# An antibody at the N-terminus of a thioesterase domain protein

The most distinctive residue of this site was the target's first methionine, which lay between the antibody's heavy chain (HC) and light chain (LC). The target was a thioesterase domain-containing protein from Actinomycetes. All structures and binding effects described here were predicted by computation, not measured.

Target sequence: MTVTAEAIYALAPYVRTLGVRFDRIAPDRVVARLAHSAALSTTGGGLHGGAVMGLADATAAVCAALNGSPGVAPATADSTTHFLRPVTDSAIATAVPMRVSARQVVVTVEVRDASGELCAHVVQTVRLLPPGT

Starting antibody Fv: VH: QVQLVQSGAEVKKPGSSVKVSCKASGYTNTYYLISWVRQAPGQGLEYLGYIVPRTGYINYNEKFKGRVTITADKSTSTAYMELSSLRSEDTAVYYCARDTIGLYSPENIYVWGQGTMVTVSS VL: DVVMTQSPLSLPVTLGQPASISCRSSQSLVALNGNNALNWFQQRPGQSPRRLIYKASDRDSGVPDRFSGSGSGTDFTLKISRVEAEDVGVYYCMQSLEAPFTFGQGTKLEIK

Here is the predicted structure of the unmutated complex.
Amino acid sequence: MTVTAEAIYALAPYVRTLGVRFDRIAPDRVVARLAHSAALSTTGGGLHGGAVMGLADATAAVCAALNGSPGVAPATADSTTHFLRPVTDSAIATAVPMRVSARQVVVTVEVRDASGELCAHVVQTVRLLPPGT
Amino acid sequence: QVQLVQSGAEVKKPGSSVKVSCKASGYTNTYYLISWVRQAPGQGLEYLGYIVPRTGYINYNEKFKGRVTITADKSTSTAYMELSSLRSEDTAVYYCARDTIGLYSPENIYVWGQGTMVTVSS
Amino acid sequence: DVVMTQSPLSLPVTLGQPASISCRSSQSLVALNGNNALNWFQQRPGQSPRRLIYKASDRDSGVPDRFSGSGSGTDFTLKISRVEAEDVGVYYCMQSLEAPFTFGQGTKLEIK
């Protein structure tokens, strides 16, 4: 099975459950989106901060794995999110690698709304686990 | 090399159930899924669903959801497909297939079982 | 569901001559990494299917180089440059872009 959205969902079913959709998957940049819905709302009516973090985590994990040796799997070690503005329509996450090493990737993720406003900024350290770990 | 060996042919009455097994042999340290596909006599191939044994995630073809149950036993490297409320049109050869999930894997291997004939007759 | 349409459904061929099988999908099969999620299978009489081609054009291990796949997006072709007696059987295309994965109707290749 080639690299498809179905492959991502098969390996990490939570990504499908949350409703994350991928627009671009490449080692230099991964782009994913999450539409706001009533089920994903926070008290103030915007997209729940946990859903923003889930979108960013999924996007960063794929980005990190694509920068590793074939067969590695991503495992989140650290994630820091700065919530800057509420997301009221759609969240669009863009993950790029900041530093690539043999055992980990530091990934930055910018989360923007449909108007292009920066709503969250994420720095995530993702470990690269060898097969059979 | 990976081989899939399925359980033997079955003759069933309408309204009963059948459970087909698919045992994998050969070592792999890659991510894969097990698909179930059927073929009625003289007809084409029809997809039933898949399971990812490592995670337990299952995807059913909605056409069969409610009648088909797919499971796996990782300790015995065996996948199962059970079809309930059998009708004569369920008469087919049932195949399992192992497909490498390519997102994090360098391999691309696709292997079929030998097939299991299920005959539903009154 | 993605609908896969094969033509022809029956393909009589003279031994040693080329054969060509067409497969069309109801939507683009281009995956997020730019590869086409299109597979070709061969089913010889009385046997299980065997994968010939994946990613529209990549031959599987042990497949003779007389088999080639081409196409992108919605239109795909399997070619056999010189048909041999062992090539008799039914050929299926299958999309693996979206579940449920779906097959074409099959093309029965016969020696005339």
């Amino acid at each position: 099975m080639t690299v498809t959205a179905e492959a991502i969902y098969a390996l990490a079913p939570y990504v499908r459950t949350l409703g994350v959709r991928f627009d671009r998957i490449a080692p230099d940049r991964v782009v994913a989106r999450l539409a706001h819905s009533a089920a994903l709302s926070t008290t103030g009516g915007g997209l729940h901060g946990g859903a923003v973090m889930g979108l960013a985590d999924a996007t960063a994990a794929v980005c990190a794995a694509l920068n590793g040796s074939p067969g590695v799997a991503p495992a989140t070690a650290d994630s820091t999110t700065h919530f800057l503005r509420p997301v009221t329509d759609s969240a669009i996450a863009t993950a790029v690698p900041m530093r690539v090493s043999a055992r980990q990737v530091v990934v930055t993720v910018e989360v923007r709304d449909a108007s292009g406003e920066l709503c969250a900024h994420v720095v995530q350290t993702v470990r690269l686990l060898p097969p059979g770990t | 090399q990976v081989q899939l060996v399925q359980s033997g042919a079955e003759v069933k009455k309408p309204g009963s159930s059948v459970k087909v097994s698919c045992k994998a042999s050969g070592y792999t340290n890659t991510y894969y899924l097990i698909s179930w596909v059927r073929q009625a006599p003289g007809q084409g191939l029809e997809y039933l669903g898949y399971i990812v044994p490592r995670t337990g995630y299952i995807n059913y073809n909605e056409k069969f959801k409610g009648r088909v149950t797919i499971t796996a036993d990782k300790s015995t490297s065996t996948a199962y497909m059970e079809l309930s409320s059998l009708r004569s049109e369920d008469t087919a050869v049932y195949y399992c297939a192992r497909d490498t999930i390519g997102l994090y894997s360098p391999e691309n291997i696709y292997v079929w079982g030998q097939g299991t004939m299920v005959t539903v007759s009154s | 569901d993605v609908v896969m349409t094969q033509s022809p459904l029956s393909l009589p061929v003279t031994l040693g001559q080329p054969a060509s099988i067409s497969c069309r999908s109801s939507q683009s099969l281009v995956a997020l990494n730019g590869n086409n999620a299109l597979n070709w299978f061969q089913q010889r009489p009385g046997q299980s299917p065997r994968r010939l081609i994946y990613k529209a054009s990549d031959r599987d291990s042990g497949v003779p180089d007389r088999f080639s796949g081409s196409g992108s997006g919605t239109d795909f072709t399997l070619k056999i440059s010189r048909v041999e007696a062992e090539d008799v059987g039914v050929y299926y295309c299958m999309q693996s872009l979206e579940a449920p994965f779906t097959f074409g109707q099959g093309t029965k290749l016969e020696i005339k």

Numbering is sequential along each chain, and residues without an HC or LC label belong to the target. Each mutant was made from, and compared with, the best design so far, called the incumbent.

## The heavy chain around the first helix

The first mutant changed HC isoleucine 101 to tyrosine in CDR-H3, where the isoleucine rested against Ala7 and Leu11. The edit was predicted to be neutral and was not kept. The tyrosine traded Leu11 for Ala10, HC Leu103 reached Leu66, and HC Asp99 lost its hydrogen bond to Met1. Gains and losses may have cancelled.

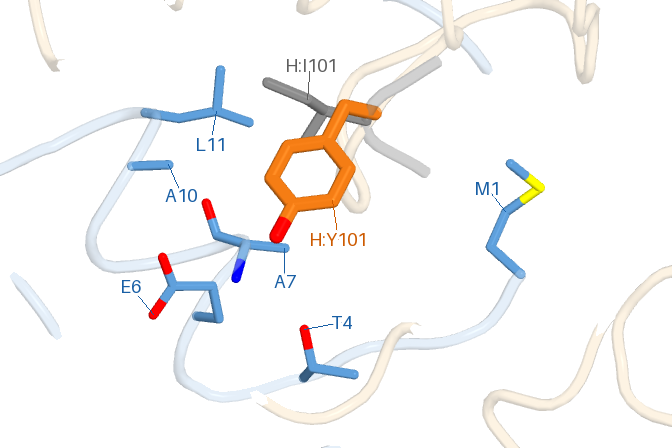
HC isoleucine 101 to tyrosine, with the old side chain gray, the new one orange, and target residues including Ala7, Ala10 and Leu11 blue. Dashes in these pictures mark polar contacts in a single prediction; some don't hold up in repeat predictions, and the text doesn't count them.

In CDR-H1, HC asparagine 29 to phenylalanine replaced a residue that only grazed Pro131. This mutant ranked far lower. The phenylalanine found no stable partner on the target, while HC Tyr31 left Leu11 and Ala73 for Pro131 and Gly132. The bulky ring probably rearranged the loop at the expense of hydrophobic packing.

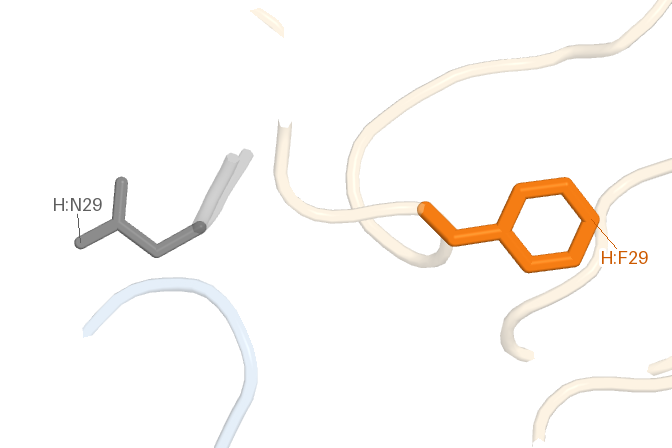
HC asparagine 29 to phenylalanine, with the old binder overlaid on the new pose and no target residue near enough to draw.

HC leucine 103 to methionine altered a CDR-H3 side chain nestled among Val3, Ile8 and Leu11. The ranking hardly moved, so leucine stayed. Methionine preserved those contacts and added Val62, suggesting that this greasy patch accepted either side chain.

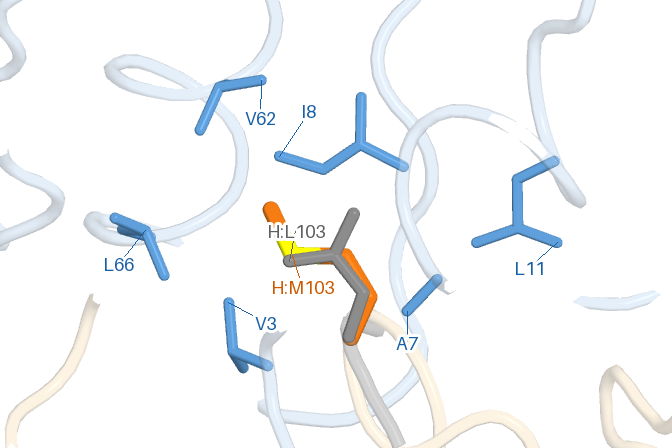
HC leucine 103 to methionine, among Val3, Ile8, Leu11 and Val62.

## The flanks of the site and the Met1 backbone

One mutant combined HC tyrosine 57 to arginine with LC leucine 32 to lysine. The CDR-H2 tyrosine had touched Ala10 and Pro13 and hydrogen-bonded to Arg16; the CDR-L1 leucine had touched Ala5, Phe22 and Ile25. The predicted effect was strongly negative. No reliable pose emerged, so new contacts could not be assigned. Positive charge beside Arg16, or against the hydrophobic patch, could have been responsible.

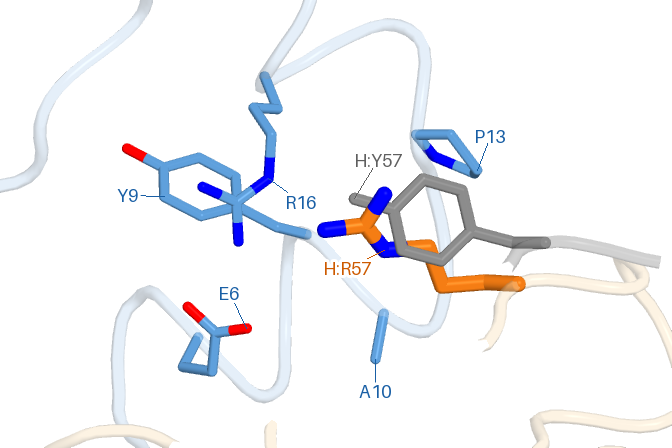
HC tyrosine 57 to arginine, shown with Ala10, Pro13 and Arg16.

HC tyrosine 104 to phenylalanine came with LC alanine 31 to asparagine. The tyrosine had lain against Leu11, Ala65 and Pro74, with a backbone hydrogen bond to Gly71, and the alanine against Thr4. Together the edits ranked lower. The ring kept its packing but the Gly71 bond disappeared; LC Asn31 bonded to the Val3 backbone, while LC Asn33 lost Val3. Either edit might have shifted its loop unfavorably.

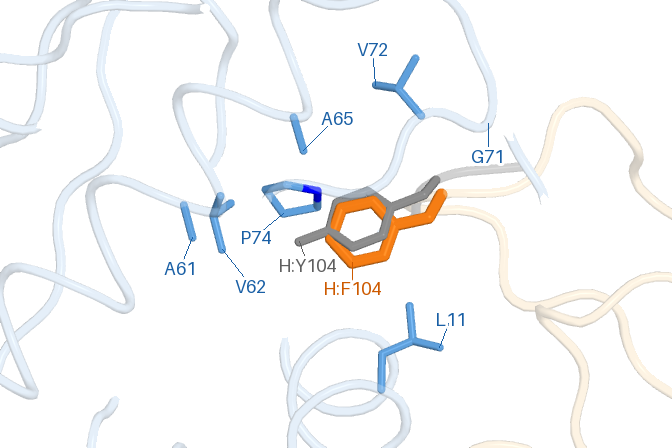
HC tyrosine 104 to phenylalanine, near Leu11, Ala65, Gly71 and Pro74.

HC threonine 100 to valine changed a residue whose backbone hydrogen-bonded to that of Met1. The predicted effect was neutral, leaving the starting design as the incumbent. The bond survived, presumably because it did not involve the side chain.

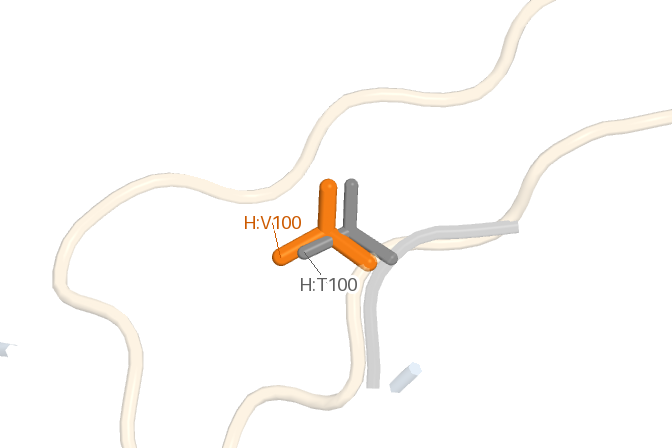
HC threonine 100 to valine, with no target residue close enough to show.

## CDR-L1 and the strand around Ile25

LC leucine 32 to isoleucine, made alone, reshaped the side chain facing Ala5, Phe22 and Ile25. This mutant ranked higher and became the incumbent. Isoleucine retained Phe22 and Ile25 and exchanged Ala5 for Thr4. Branching nearer the backbone may have fitted this surface better without sacrificing hydrophobic contact.

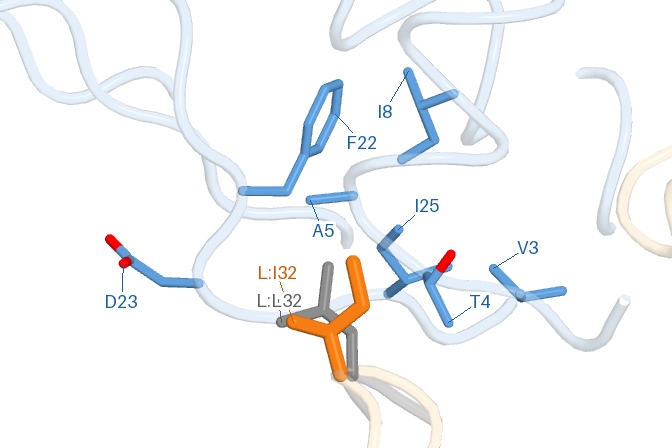
LC leucine 32 to isoleucine, beside Thr4, Ala5, Phe22 and Ile25.

Next door, LC asparagine 33 to phenylalanine enlarged a residue that touched Val3. The edit was predicted to be deleterious. Although the ring added Ile25 and Ala26, LC Ala31 and LC Ile32 lost Thr4, and LC Ala99 lost Glu6. Its bulk probably nudged the light chain away from the start of the helix.

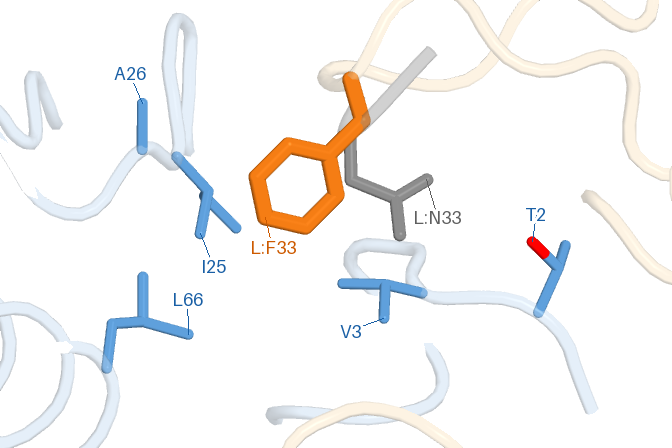
LC asparagine 33 to phenylalanine, with Val3, Ile25 and Ala26.

LC isoleucine 32 to serine was paired with LC alanine 37 to asparagine. The isoleucine had contacted Thr4, Phe22 and Ile25, whereas the alanine merely brushed Thr2 and Thr4. The pair ranked level with the incumbent and was set aside. Serine hydrogen-bonded to the backbone at Phe22, Asp23 and Ile25, and asparagine to Thr2. Polar bonds apparently made up for lost packing, though neither edit was tested alone.

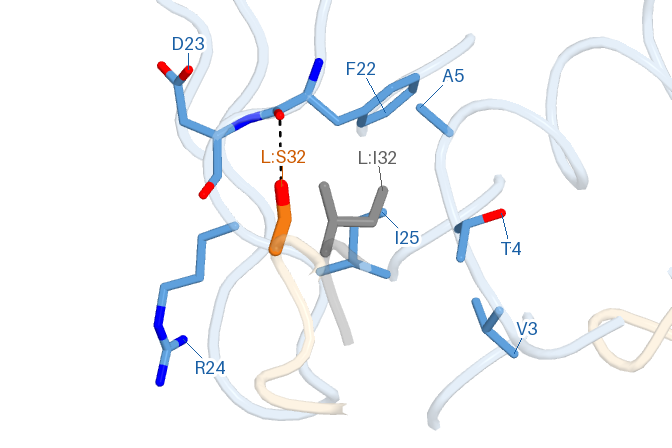
LC isoleucine 32 to serine, alongside Phe22, Asp23, Arg24 and Ile25.

LC asparagine 33 to valine revisited the contact with Val3. It was predicted to be neutral, and asparagine remained. Valine added Ile25 and caused some of the same losses as phenylalanine, but LC Ala31 held on to Thr4. The smaller side chain was perhaps easier to accommodate.

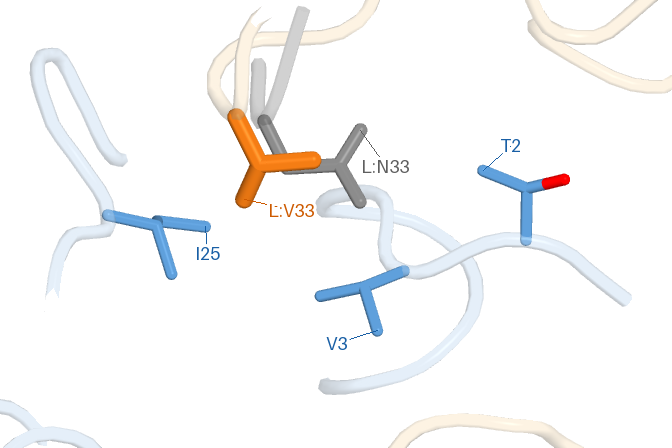
LC asparagine 33 to valine, near Thr2, Val3 and Ile25.

## CDR-H3 and its neighbors

HC tyrosine 50 to arginine accompanied HC leucine 103 to isoleucine. The CDR-H2 tyrosine had touched and hydrogen-bonded to Glu6, and the leucine had met Val3, Ile8 and Leu11. The mutant ranked far lower. Arginine formed a salt bridge with Glu6, but isoleucine retained only Val3, and HC Leu33 and HC Asp99 released Met1. The new charge pair seemingly could not repay these losses, whichever edit caused them.

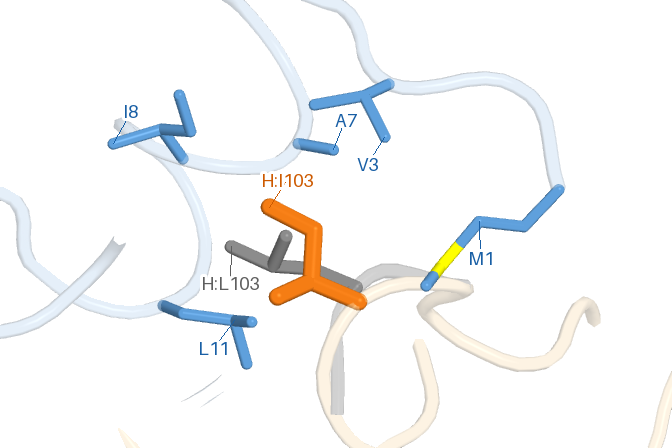
HC leucine 103 to isoleucine, with Val3, Ile8 and Leu11.

HC serine 105 to isoleucine and HC asparagine 108 to isoleucine together replaced polar residues that skimmed Gly71 and Met1, respectively. The combination was predicted to be strongly deleterious. Neither isoleucine made substantial contact. HC Leu103 and HC Tyr104 gained packing, but HC Leu33 lost Met1, HC Thr55 lost Pro13 and HC Ile101 lost Ala7. The branched side chains may have distorted CDR-H3.

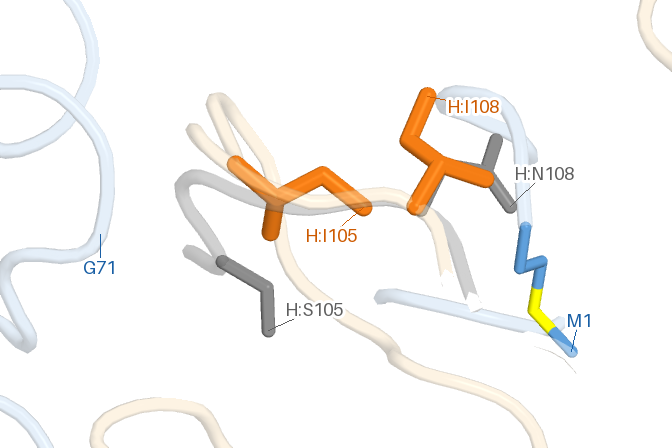
HC serine 105 to isoleucine and HC asparagine 108 to isoleucine, with Met1 and Gly71.

HC glycine 102 to proline arrived with LC serine 96 to glutamate in CDR-L3. The glycine had shared a backbone hydrogen bond with Met1, and the serine had lightly touched Met1 and Thr4. The predicted effect was positive, and both edits entered the incumbent. Proline, which has no amide hydrogen, lost that bond but fitted against Met1, Thr2, Val3 and Ala7, while glutamate leaned on Met1. Added packing or a stiffer loop could explain the gain, which cannot be assigned to either edit alone.

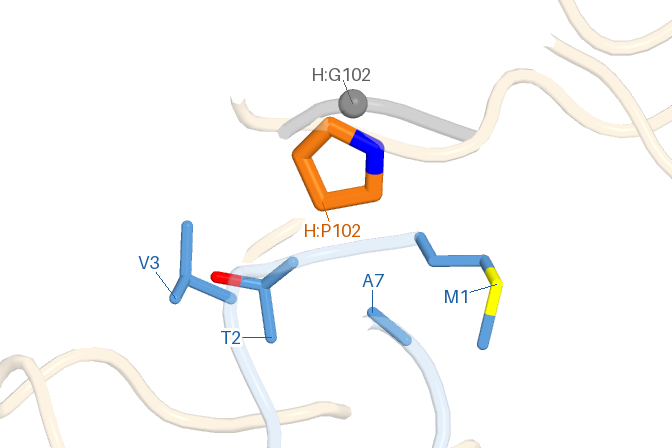
HC glycine 102 to proline, among Met1, Thr2, Val3 and Ala7.

HC proline 106 to alanine removed a ring that sat against Pro70 and Gly71. The edit was predicted to be beneficial and was kept. Alanine touched only Pro70, so the contacts did not explain the improvement; relief of a backbone constraint was one possibility.

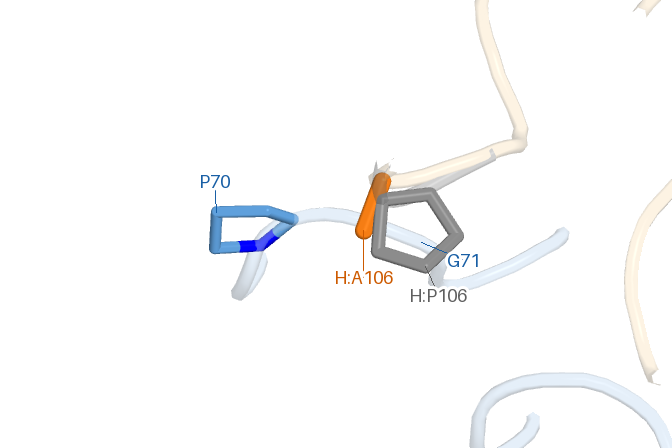
HC proline 106 to alanine, beside Pro70 and Gly71.

## The whole interface

The best design carried LC leucine 32 to isoleucine, LC serine 96 to glutamate, HC glycine 102 to proline and HC proline 106 to alanine. It ranked far higher than the start, and its interface was predicted with confidence.

Final antibody Fv: VH: QVQLVQSGAEVKKPGSSVKVSCKASGYTNTYYLISWVRQAPGQGLEYLGYIVPRTGYINYNEKFKGRVTITADKSTSTAYMELSSLRSEDTAVYYCARDTIPLYSAENIYVWGQGTMVTVSS VL: DVVMTQSPLSLPVTLGQPASISCRSSQSLVAINGNNALNWFQQRPGQSPRRLIYKASDRDSGVPDRFSGSGSGTDFTLKISRVEAEDVGVYYCMQELEAPFTFGQGTKLEIK

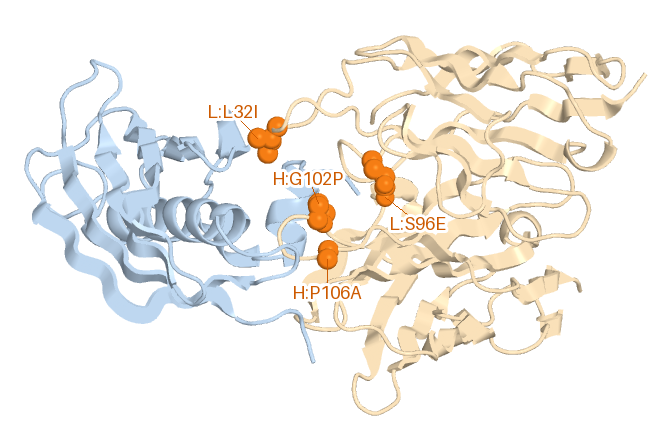
The final complex, with the target pale blue, the binder pale orange and side chains that differ from the start as orange spheres.

The predictions favored enclosing Met1, with hydrogen bonds to its backbone from HC Asp99 and HC Thr100 and packing from HC Leu33, LC Phe101 and the jointly introduced HC Pro102 and LC Glu96. Around Leu11 they favored hydrophobic side chains: isoleucine or tyrosine at HC 101, leucine or methionine at HC 103, and the rings of HC Tyr31 and HC Tyr104. HC Tyr50 and HC Tyr57 supplied both packing and hydrogen bonds, the latter to Glu6 and Arg16, respectively. Isoleucine was preferred to leucine at LC 32, although serine did comparably alongside LC Asn37, and alanine was preferred to proline at HC 106.

The predictions disfavored phenylalanine at HC 29 or LC 33 and paired isoleucines at HC 105 and HC 108. Positive charge at HC 50, HC 57 or LC 32 also deserved caution, as did HC Ile103, HC Phe104 and LC Asn31, though each appeared only alongside another edit. New contacts often brought no predicted benefit when established ones were lost elsewhere.